# Nanobody variants against nuclear receptor 2C2-associated protein

The target was nuclear receptor 2C2-associated protein: MTHSLVCPETVSRVSSVLNRDTRQFGKKHLFDQNEETCWNSDQGPSQWVILEFPQRIRVFQLQIQFQGGFSSRRGHLEGSQGSEALSKIVDFYPEDNNSLQTFPVPAAEVDQLKVTLEDATDFFGRVVIYHLRVLGERV

The starting nanobody, numbered sequentially along its chain, was: EVQLVESGGGLVQPGRSLTLSCAASGFIFIDYDMGWYRQAPGKQRELVAAIYITLTKIADSVKGRFTISRDNAKNSIYLQMNSLRPEDTALYYCAALSAGVKESYWGQGTQVTVSS

Predicted complex (target, then binder):
């Protein structure tokens, strides 16, 4: 129903991809709206997703669907405009389950976002995300 | 059909060793992460050890005493348990998980009892 601000012109990058197999586990699966595909990170102490929007946006909500067992106990959102350095917007604390979770964001105007996921529930520091949605308005 | 069959549990005295085995079938073994979990009476199930490709991790409560290994040719994992303590008493489960596959597989468990 509600649509993410991520669009075909949005540039995305991720911290890692399991076995570097971008076809099977790559970042495109964060946004393809396919319940059978997902981004699988590789192991590490933290994982992240960077989104660069073609125009400035005002973000007020994140939605993330993890795979239970491969989620994050703690995350934070950073943002910036233009060439400015990223600054922290909000912390959020996901539950370890398969549901689509909603995280409120204090309204922030940005053209770049970084979602950082720490304290993975997987012993090896991997995260698995089926959907990542950025809700707000284009400015 | 997926099967995970644990073996090697038993009653042992403190300070002794046991080796648990888990034989897997019904899925492509090399595609799955494998782990050992345990559940003592009245407690929540906890991860004991996990193996992912070539990397192993051991829970802090058993670090230095337990090790995990994997034999892909036999579709099996093993838990070597040394210097056993009464608090290691639990039902030990083998589990298979794969990142990107929501369904996980669990064995029926093998009982380990450590008492004097």
């Amino acid at each position: 129903m509600t649509h993410s601000l991520v669009c075909p012109e949005t540039v995305s990058r991720v911290s890692s991809v399991l076995n570097r197999d971008t076809r099977q586990f790559g970042k495109k699966h964060l946004f393809d709206q396919n319940e059978e595909t997902c981004w699988n990170s590789d192991q590490g102490p933290s994982q992240w997703v960077i989104l660069e929007f073609p125009q400035r946006i005002r973000v007020f909500q994140l939605q993330i669907q993890f795979q239970g067992g491969f989620s994050s106990r703690r995350g934070h959102l950073e943002g910036s405009q233009g060439s400015e350095a990223l600054s922290k917007i909000v912390d959020f604390y996901p539950e370890d389950n398969n549901s689509l979770q909603t995280f409120p964001v204090p309204a922030a105007e940005v053209d770049q976002l970084k979602v950082t996921l720490e304290d993975a529930t997987d012993f090896f520091g991997r995260v698995v995300i089926y959907h990542l949605r950025v809700l707000g308005e284009r400015v | 059909e997926v099967q995970l069959v644990e073996s090697g549990g038993g009653l042992v005295q403190p300070g002794r060793s046991l080796t648990l085995s888990c034989a897997a079938s019904g899925f492509i073994f090399i595609d799955y992460d494998m782990g050992w979990y345990r559940q003592a009476p009245g407690k929540q199930r906890e991860l004991v050890a996990a193996i992912y490709i070539t990397l192993t991790k051991i829970a802090d409560s058993v670090k230095g005493r337990f090790t995990i290994s994997r034999d892909n040719a036999k579709n099996s994992i093993y838990l070597q348990m040394n210097s056993l303590r009464p608090e290691d008493t639990a039902l030990y489960y083998c589990a298979a998980l794969s990142a990107g596959v929501k369904e996980s597989y669990w064995g029926q468990g093998t009982q380990v009892t450590v008492s004097s």

All structures and binding outcomes were computed, and none was checked by experiment.

## Design 1: I58Y and A99P

The mutations I58Y and A99P left predicted binding about the same. In CDR2, residue 58 only grazed target Phe123 with either side chain. In CDR3, Pro99 kept alanine's backbone hydrogen bond to target Asn40 and its packing against Phe70. The starting nanobody remained the running best.

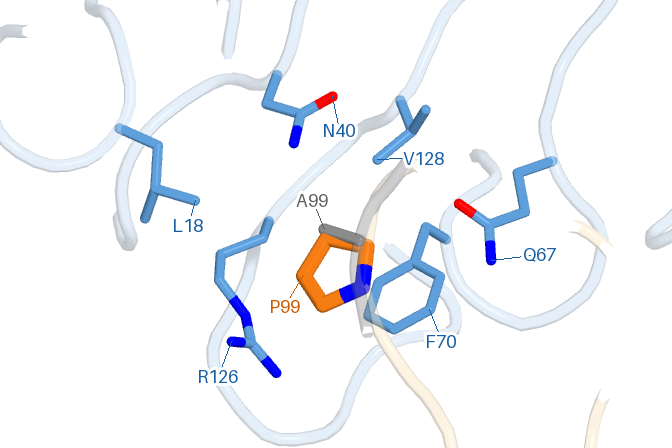
A99P is shown with the old side chain gray, the new one orange, and target residues including Asn40 and Phe70 blue. Each close-up shows one of several predicted models, with close polar atoms joined by dashes; the text goes by what most predictions agree on, which may be fewer bonds.

## Design 2: L97F and S98L

With L97F and S98L in CDR3, predicted affinity hardly moved, and neither was kept. Phe97 lay against target Phe70 as leucine had. Residue 98 still bonded to target Gln67 through its backbone, an interaction that different side chains can preserve.

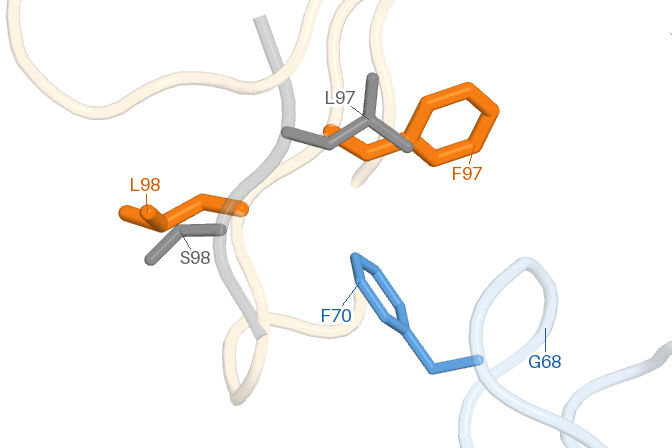
L97F and S98L appear beside target Gly68 and Phe70.

## Design 3: K57F and A59W

The CDR2 pair K57F and A59W was predicted to impair binding. Binder Lys57 had rested on target Phe123 and Phe124, while Ala59 scarcely reached Phe123. The variant could not be placed reliably, so crowding by the two new aromatic groups was only a possible cause.

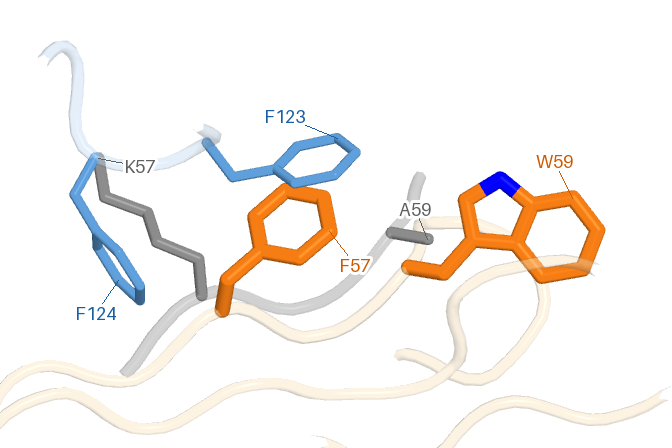
K57F and A59W are drawn with target Phe123 and Phe124.

## Design 4: I51L and G100V

Combining I51L with G100V was computed to be unfavorable. Ile51 in CDR2 had only brushed target Phe124, whereas the backbone of Gly100 in CDR3 had hydrogen-bonded to target Gln67 and Tyr130. Glycine permits conformations that strain valine, a plausible explanation, although no dependable pose emerged to support it.

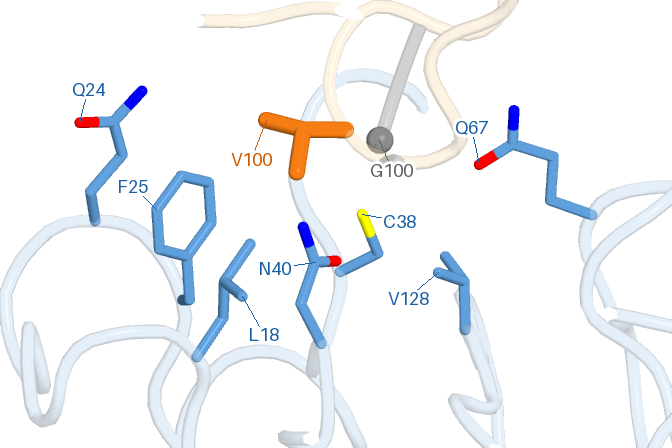
G100V is overlaid on the earlier design's pose, near target Cys38, Asn40 and Gln67.

## Design 5: D33T and K57V

D33T with K57V was computed to be roughly neutral and was not retained. Asp33 in CDR1 had formed a salt bridge with target Arg126, which uncharged threonine cannot make, and valine shortened the side chain lying on target Phe123 and Phe124. The new contacts were too uncertain to explain this tolerance.

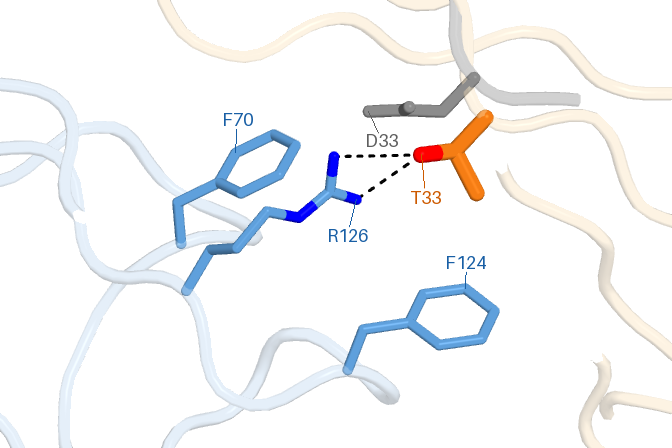
D33T is shown with target Phe70, Phe124 and Arg126.

## Design 6: K57V and S98N

Predicted binding was weaker when K57V was paired with S98N. Because design 5 shared K57V, either S98N was harmful or D33T had offset a cost of valine. Whether binder Asn98 kept serine's backbone bond to target Gln67 could not be resolved.

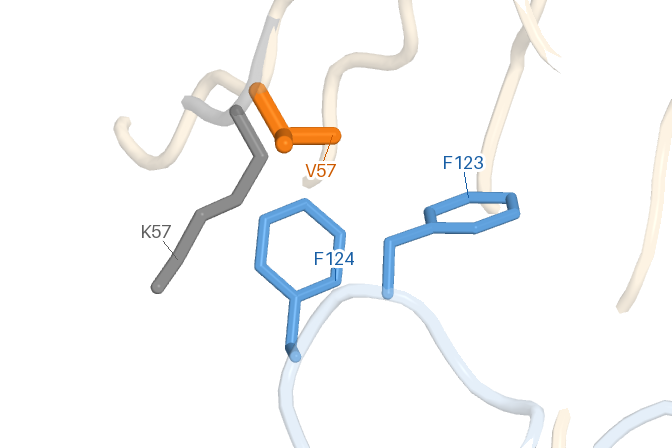
K57V appears next to target Phe123 and Phe124.

## Design 7: L55I and K57E

Together, L55I and K57E were expected to hurt binding. Both original CDR2 residues had packed against target Phe124. Glutamate offers aromatic rings a shorter hydrocarbon stretch than lysine, and isoleucine branches closer to the backbone than leucine. Either might have spoiled the fit, but the variant's placement was uncertain.

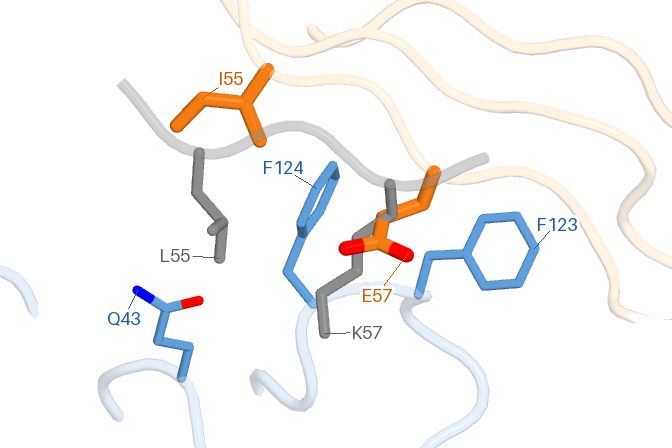
L55I and K57E are drawn with target Gln43, Phe123 and Phe124.

## Design 8: D33Y and L97I

Predicted affinity was lower with D33Y and L97I. Tyrosine replaced the charge facing target Arg126 with a bulky ring, while isoleucine reshaped the side chain that had met target Phe70. No reliable pose was obtained, but since design 5 had tolerated losing the charge, size or shape seemed the likelier problem.

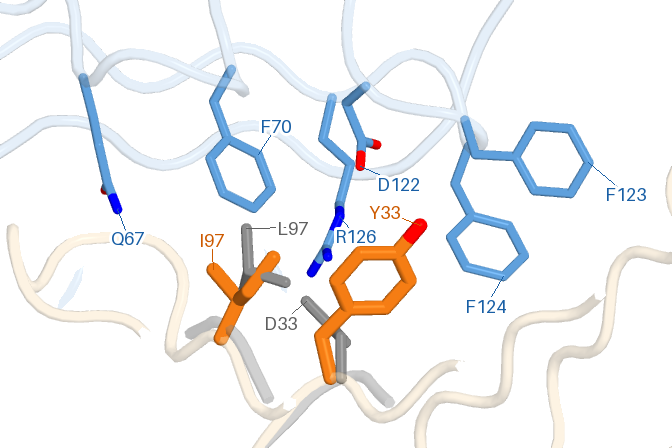
D33Y and L97I are shown among target residues including Phe70, Phe124 and Arg126.

## Design 9: T56Y and V101N

The design carrying T56Y and V101N had weaker predicted binding. Binder Thr56 had made only marginal contact with target Phe124, and binder Val101 had formed a backbone hydrogen bond to target Gln67. A polar residue at 101 may have unsettled CDR3, though the new geometry remained undetermined.

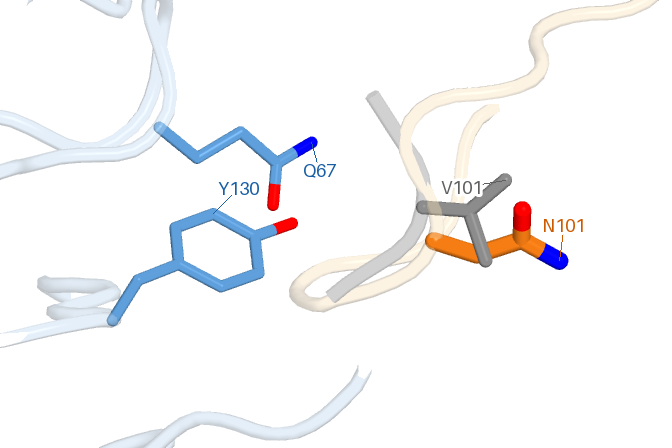
V101N appears with target Gln67 and Tyr130.

## Design 10: T56N and V101I

At the same positions, T56N and V101I made little difference to predicted affinity, so the start was still the running best. The contacts with target Phe124 and Gln67 could not be assessed. Isoleucine did preserve valine's branched, nonpolar character, which may have mattered, as may the smaller residue at 56 compared with design 9.

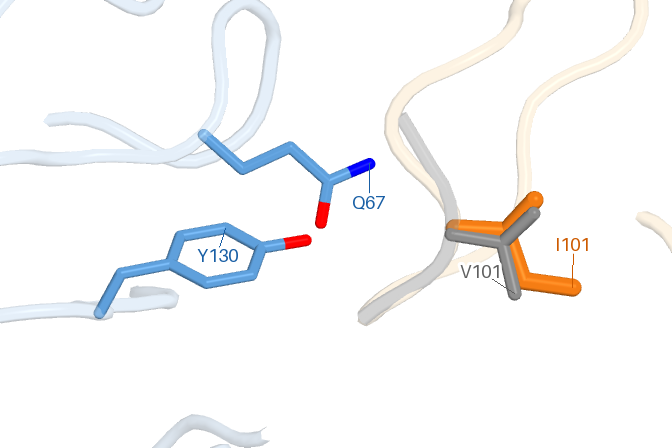
V101I is drawn beside target Gln67 and Tyr130.

## Design 11: Y52W and S98R

Y52W and S98R were predicted to improve binding greatly, and this design became the running best. In CDR2, Tyr52 had packed against target Phe124 and Arg126. Trp52 kept both contacts and also reached target Leu18 and Gln43. Binder Arg98 retained the backbone bond to target Gln67, while binder Ala99 lost its bond to Asn40.

The broader indole ring plausibly covered more of the target, although the arginine's contribution could not be separated from it.

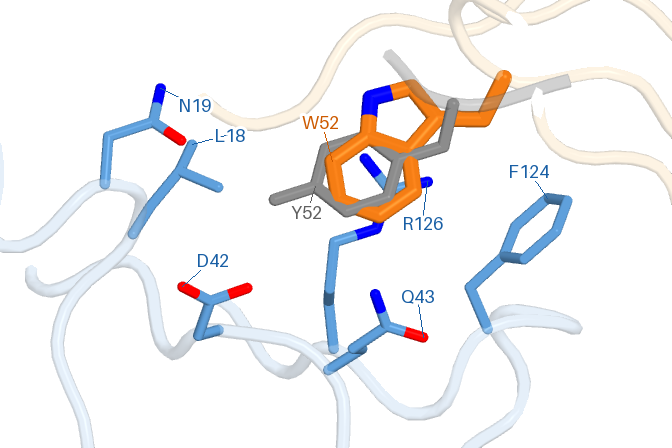
Y52W is shown with target residues including Leu18, Gln43, Phe124 and Arg126.

## Design 12: L97I and V101T

Adding L97I and V101T made predicted binding far weaker. Binder Leu97 had lain against target Gly69 and Phe70, and binder Val101 had bonded to Gln67, but their replacements could not be positioned with confidence. The result echoed designs 8 and 9, suggesting that CDR3 tolerated early branching at 97 or polarity at 101 poorly.

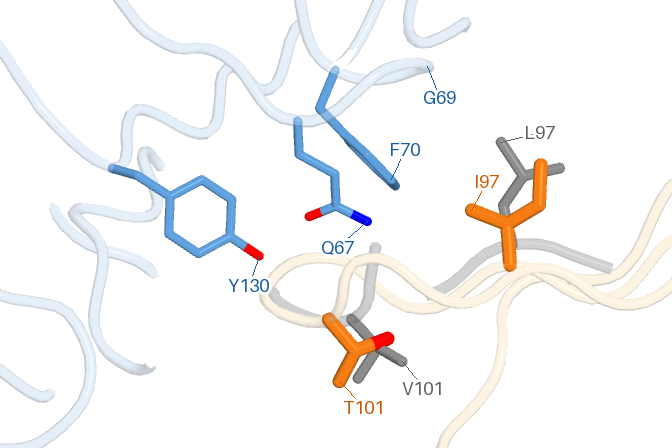
L97I and V101T appear with target Gln67, Gly69, Phe70 and Tyr130.

## Design 13: D33E and K57G

D33E with K57G was computed to be favorable, and both entered the running best. Binder Glu33 kept the salt bridge to target Arg126 and added packing against Phe124, while remaining near the like-charged Asp122. Binder Gly57 gave up most of lysine's contact with target Phe123 and Phe124, and binder Trp52 lost contact with Leu18.

Glutamate's extra methylene may have let it serve both the charge and the ring, though removing lysine could also have contributed.

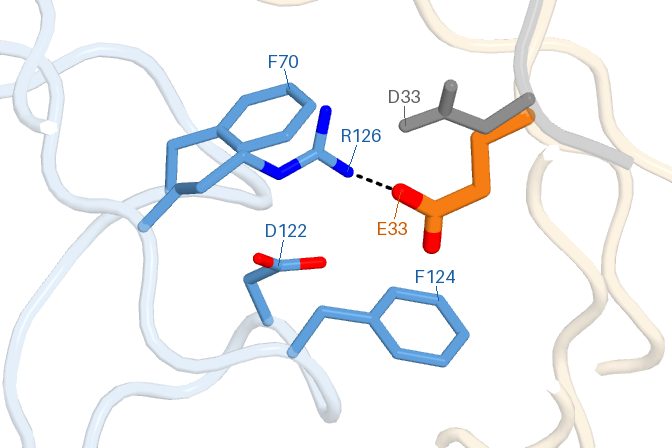
D33E is drawn with target Phe70, Asp122, Phe124 and Arg126.

## Design 14: I58L and G100L

I58L and G100L lowered predicted affinity. Residue 58 stayed peripheral. Binder Leu100 kept glycine's backbone bond to target Gln67 and added packing against Phe25, Thr37, Cys38 and Tyr130. Elsewhere in the binder, Lys102 gained target Asn98, Trp52 exchanged Gln43 for Leu18, and Ala99 lost Phe70. Read alongside design 4, this suggested that bulk at 100 disturbed the surrounding fit despite the added contacts.

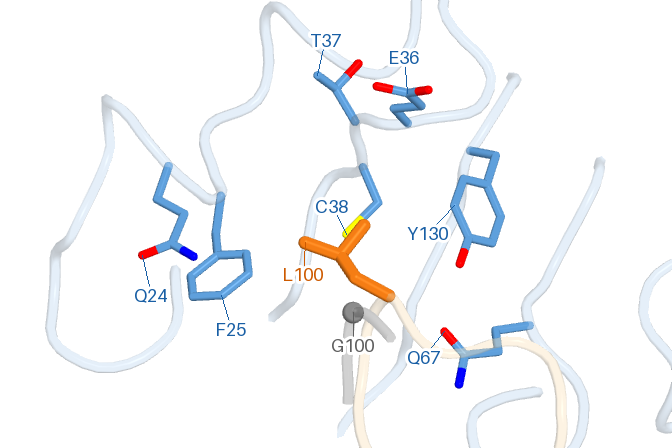
G100L is shown among target residues including Phe25, Thr37, Cys38 and Tyr130.

## Design 15: L55K and R98T

The mutations L55K and R98T were expected to hurt binding. Binder Lys55 maintained leucine's contact with target Phe124 and added Gln43, while binder Thr98 preserved the backbone bond to Gln67. These contacts did not explain the decline, although drawing a charge out of water at 55 could have been costly.

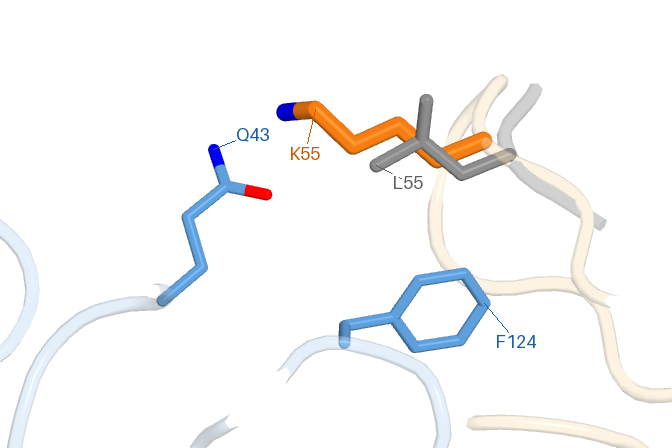
L55K appears beside target Gln43 and Phe124.

## Design 16: A99V and K102N

Predicted affinity was much lower with A99V and K102N in CDR3. Alanine had packed against target Phe70, and valine also reached Leu18, Asn40 and Arg126. Binder Asn102 still met target Tyr130 but lost lysine's salt bridge to Glu35. The missing charge pair, crowding at 99, or both could have been responsible.

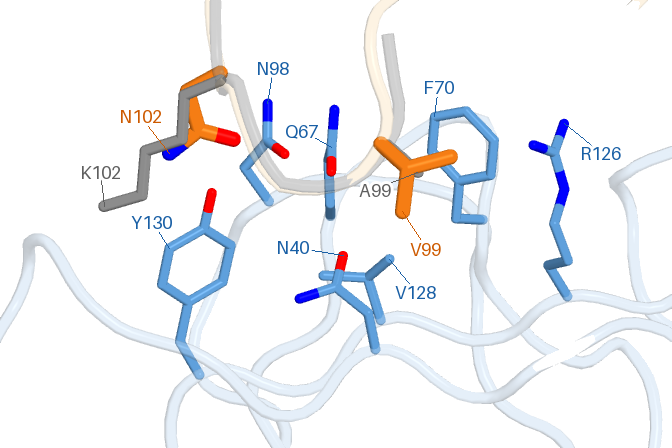
A99V and K102N are drawn with target residues including Asn40, Phe70, Arg126 and Tyr130.

## Design 17: I58Y and R98K

With I58Y and R98K, predicted binding was stronger, and both joined the running best. Binder Tyr58, like isoleucine, only skimmed target Phe123, and binder Lys98 kept arginine's backbone bond to Gln67. Binder Ala50 lost its packing against target Phe123. Nothing in these contacts accounted for the gain.

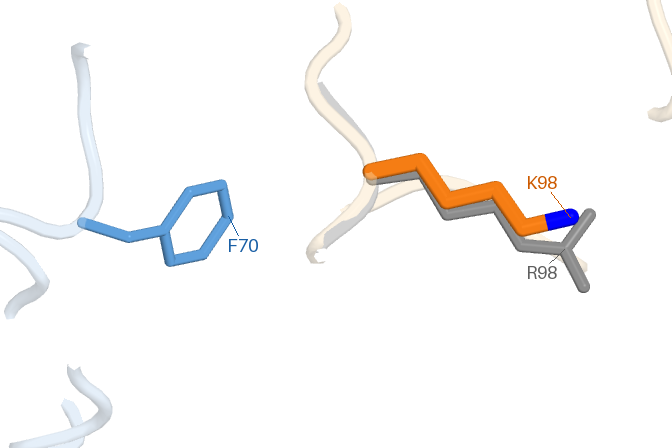
R98K is shown with target Phe70.

## The combination of D33E, Y52W, K57G, I58Y and S98K

Design 17 was the best overall, with a confidently modelled interface and far stronger predicted binding than the start.

Its sequence was: EVQLVESGGGLVQPGRSLTLSCAASGFIFIDYEMGWYRQAPGKQRELVAAIWITLTGYADSVKGRFTISRDNAKNSIYLQMNSLRPEDTALYYCAALKAGVKESYWGQGTQVTVSS

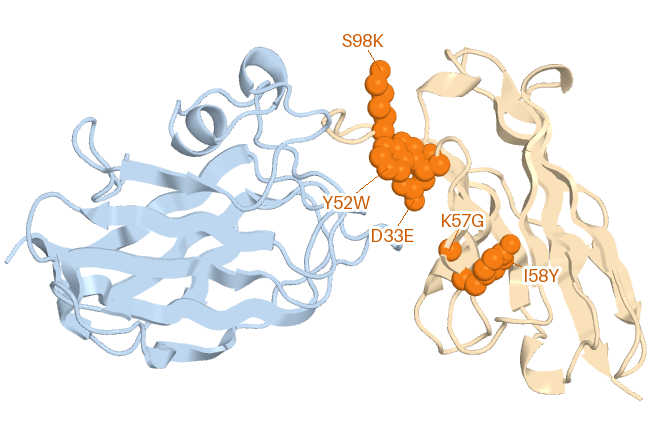
The whole complex is shown with the target pale blue, the binder pale orange, and side chains that differ from the start as orange spheres.

## What this target wanted from a binder

Around target Phe124 and Arg126, the predictions favored a broad aromatic residue at binder position 52 and a long acidic one at 33, supplied by tryptophan and glutamate. The binder's nonpolar Ala50 and Leu55 also covered Phe124, and its framework Leu47 met Phe123. Position 57 needed no side chain in this setting.

In CDR3, the favored arrangement set Leu97 and a small Ala99 against target Phe70, with the backbones of residues 98, 100 and 101 bonded to target Gln67. Binder Lys102 lay on target Tyr130, and the leading designs all had a long, basic residue at 98.

The predictions disfavored designs with bulk at 100, isoleucine at 97, polar residues at 101, replacements of Leu55, or A99V together with K102N. Because mutations came in pairs, each of these preferences remained an inference.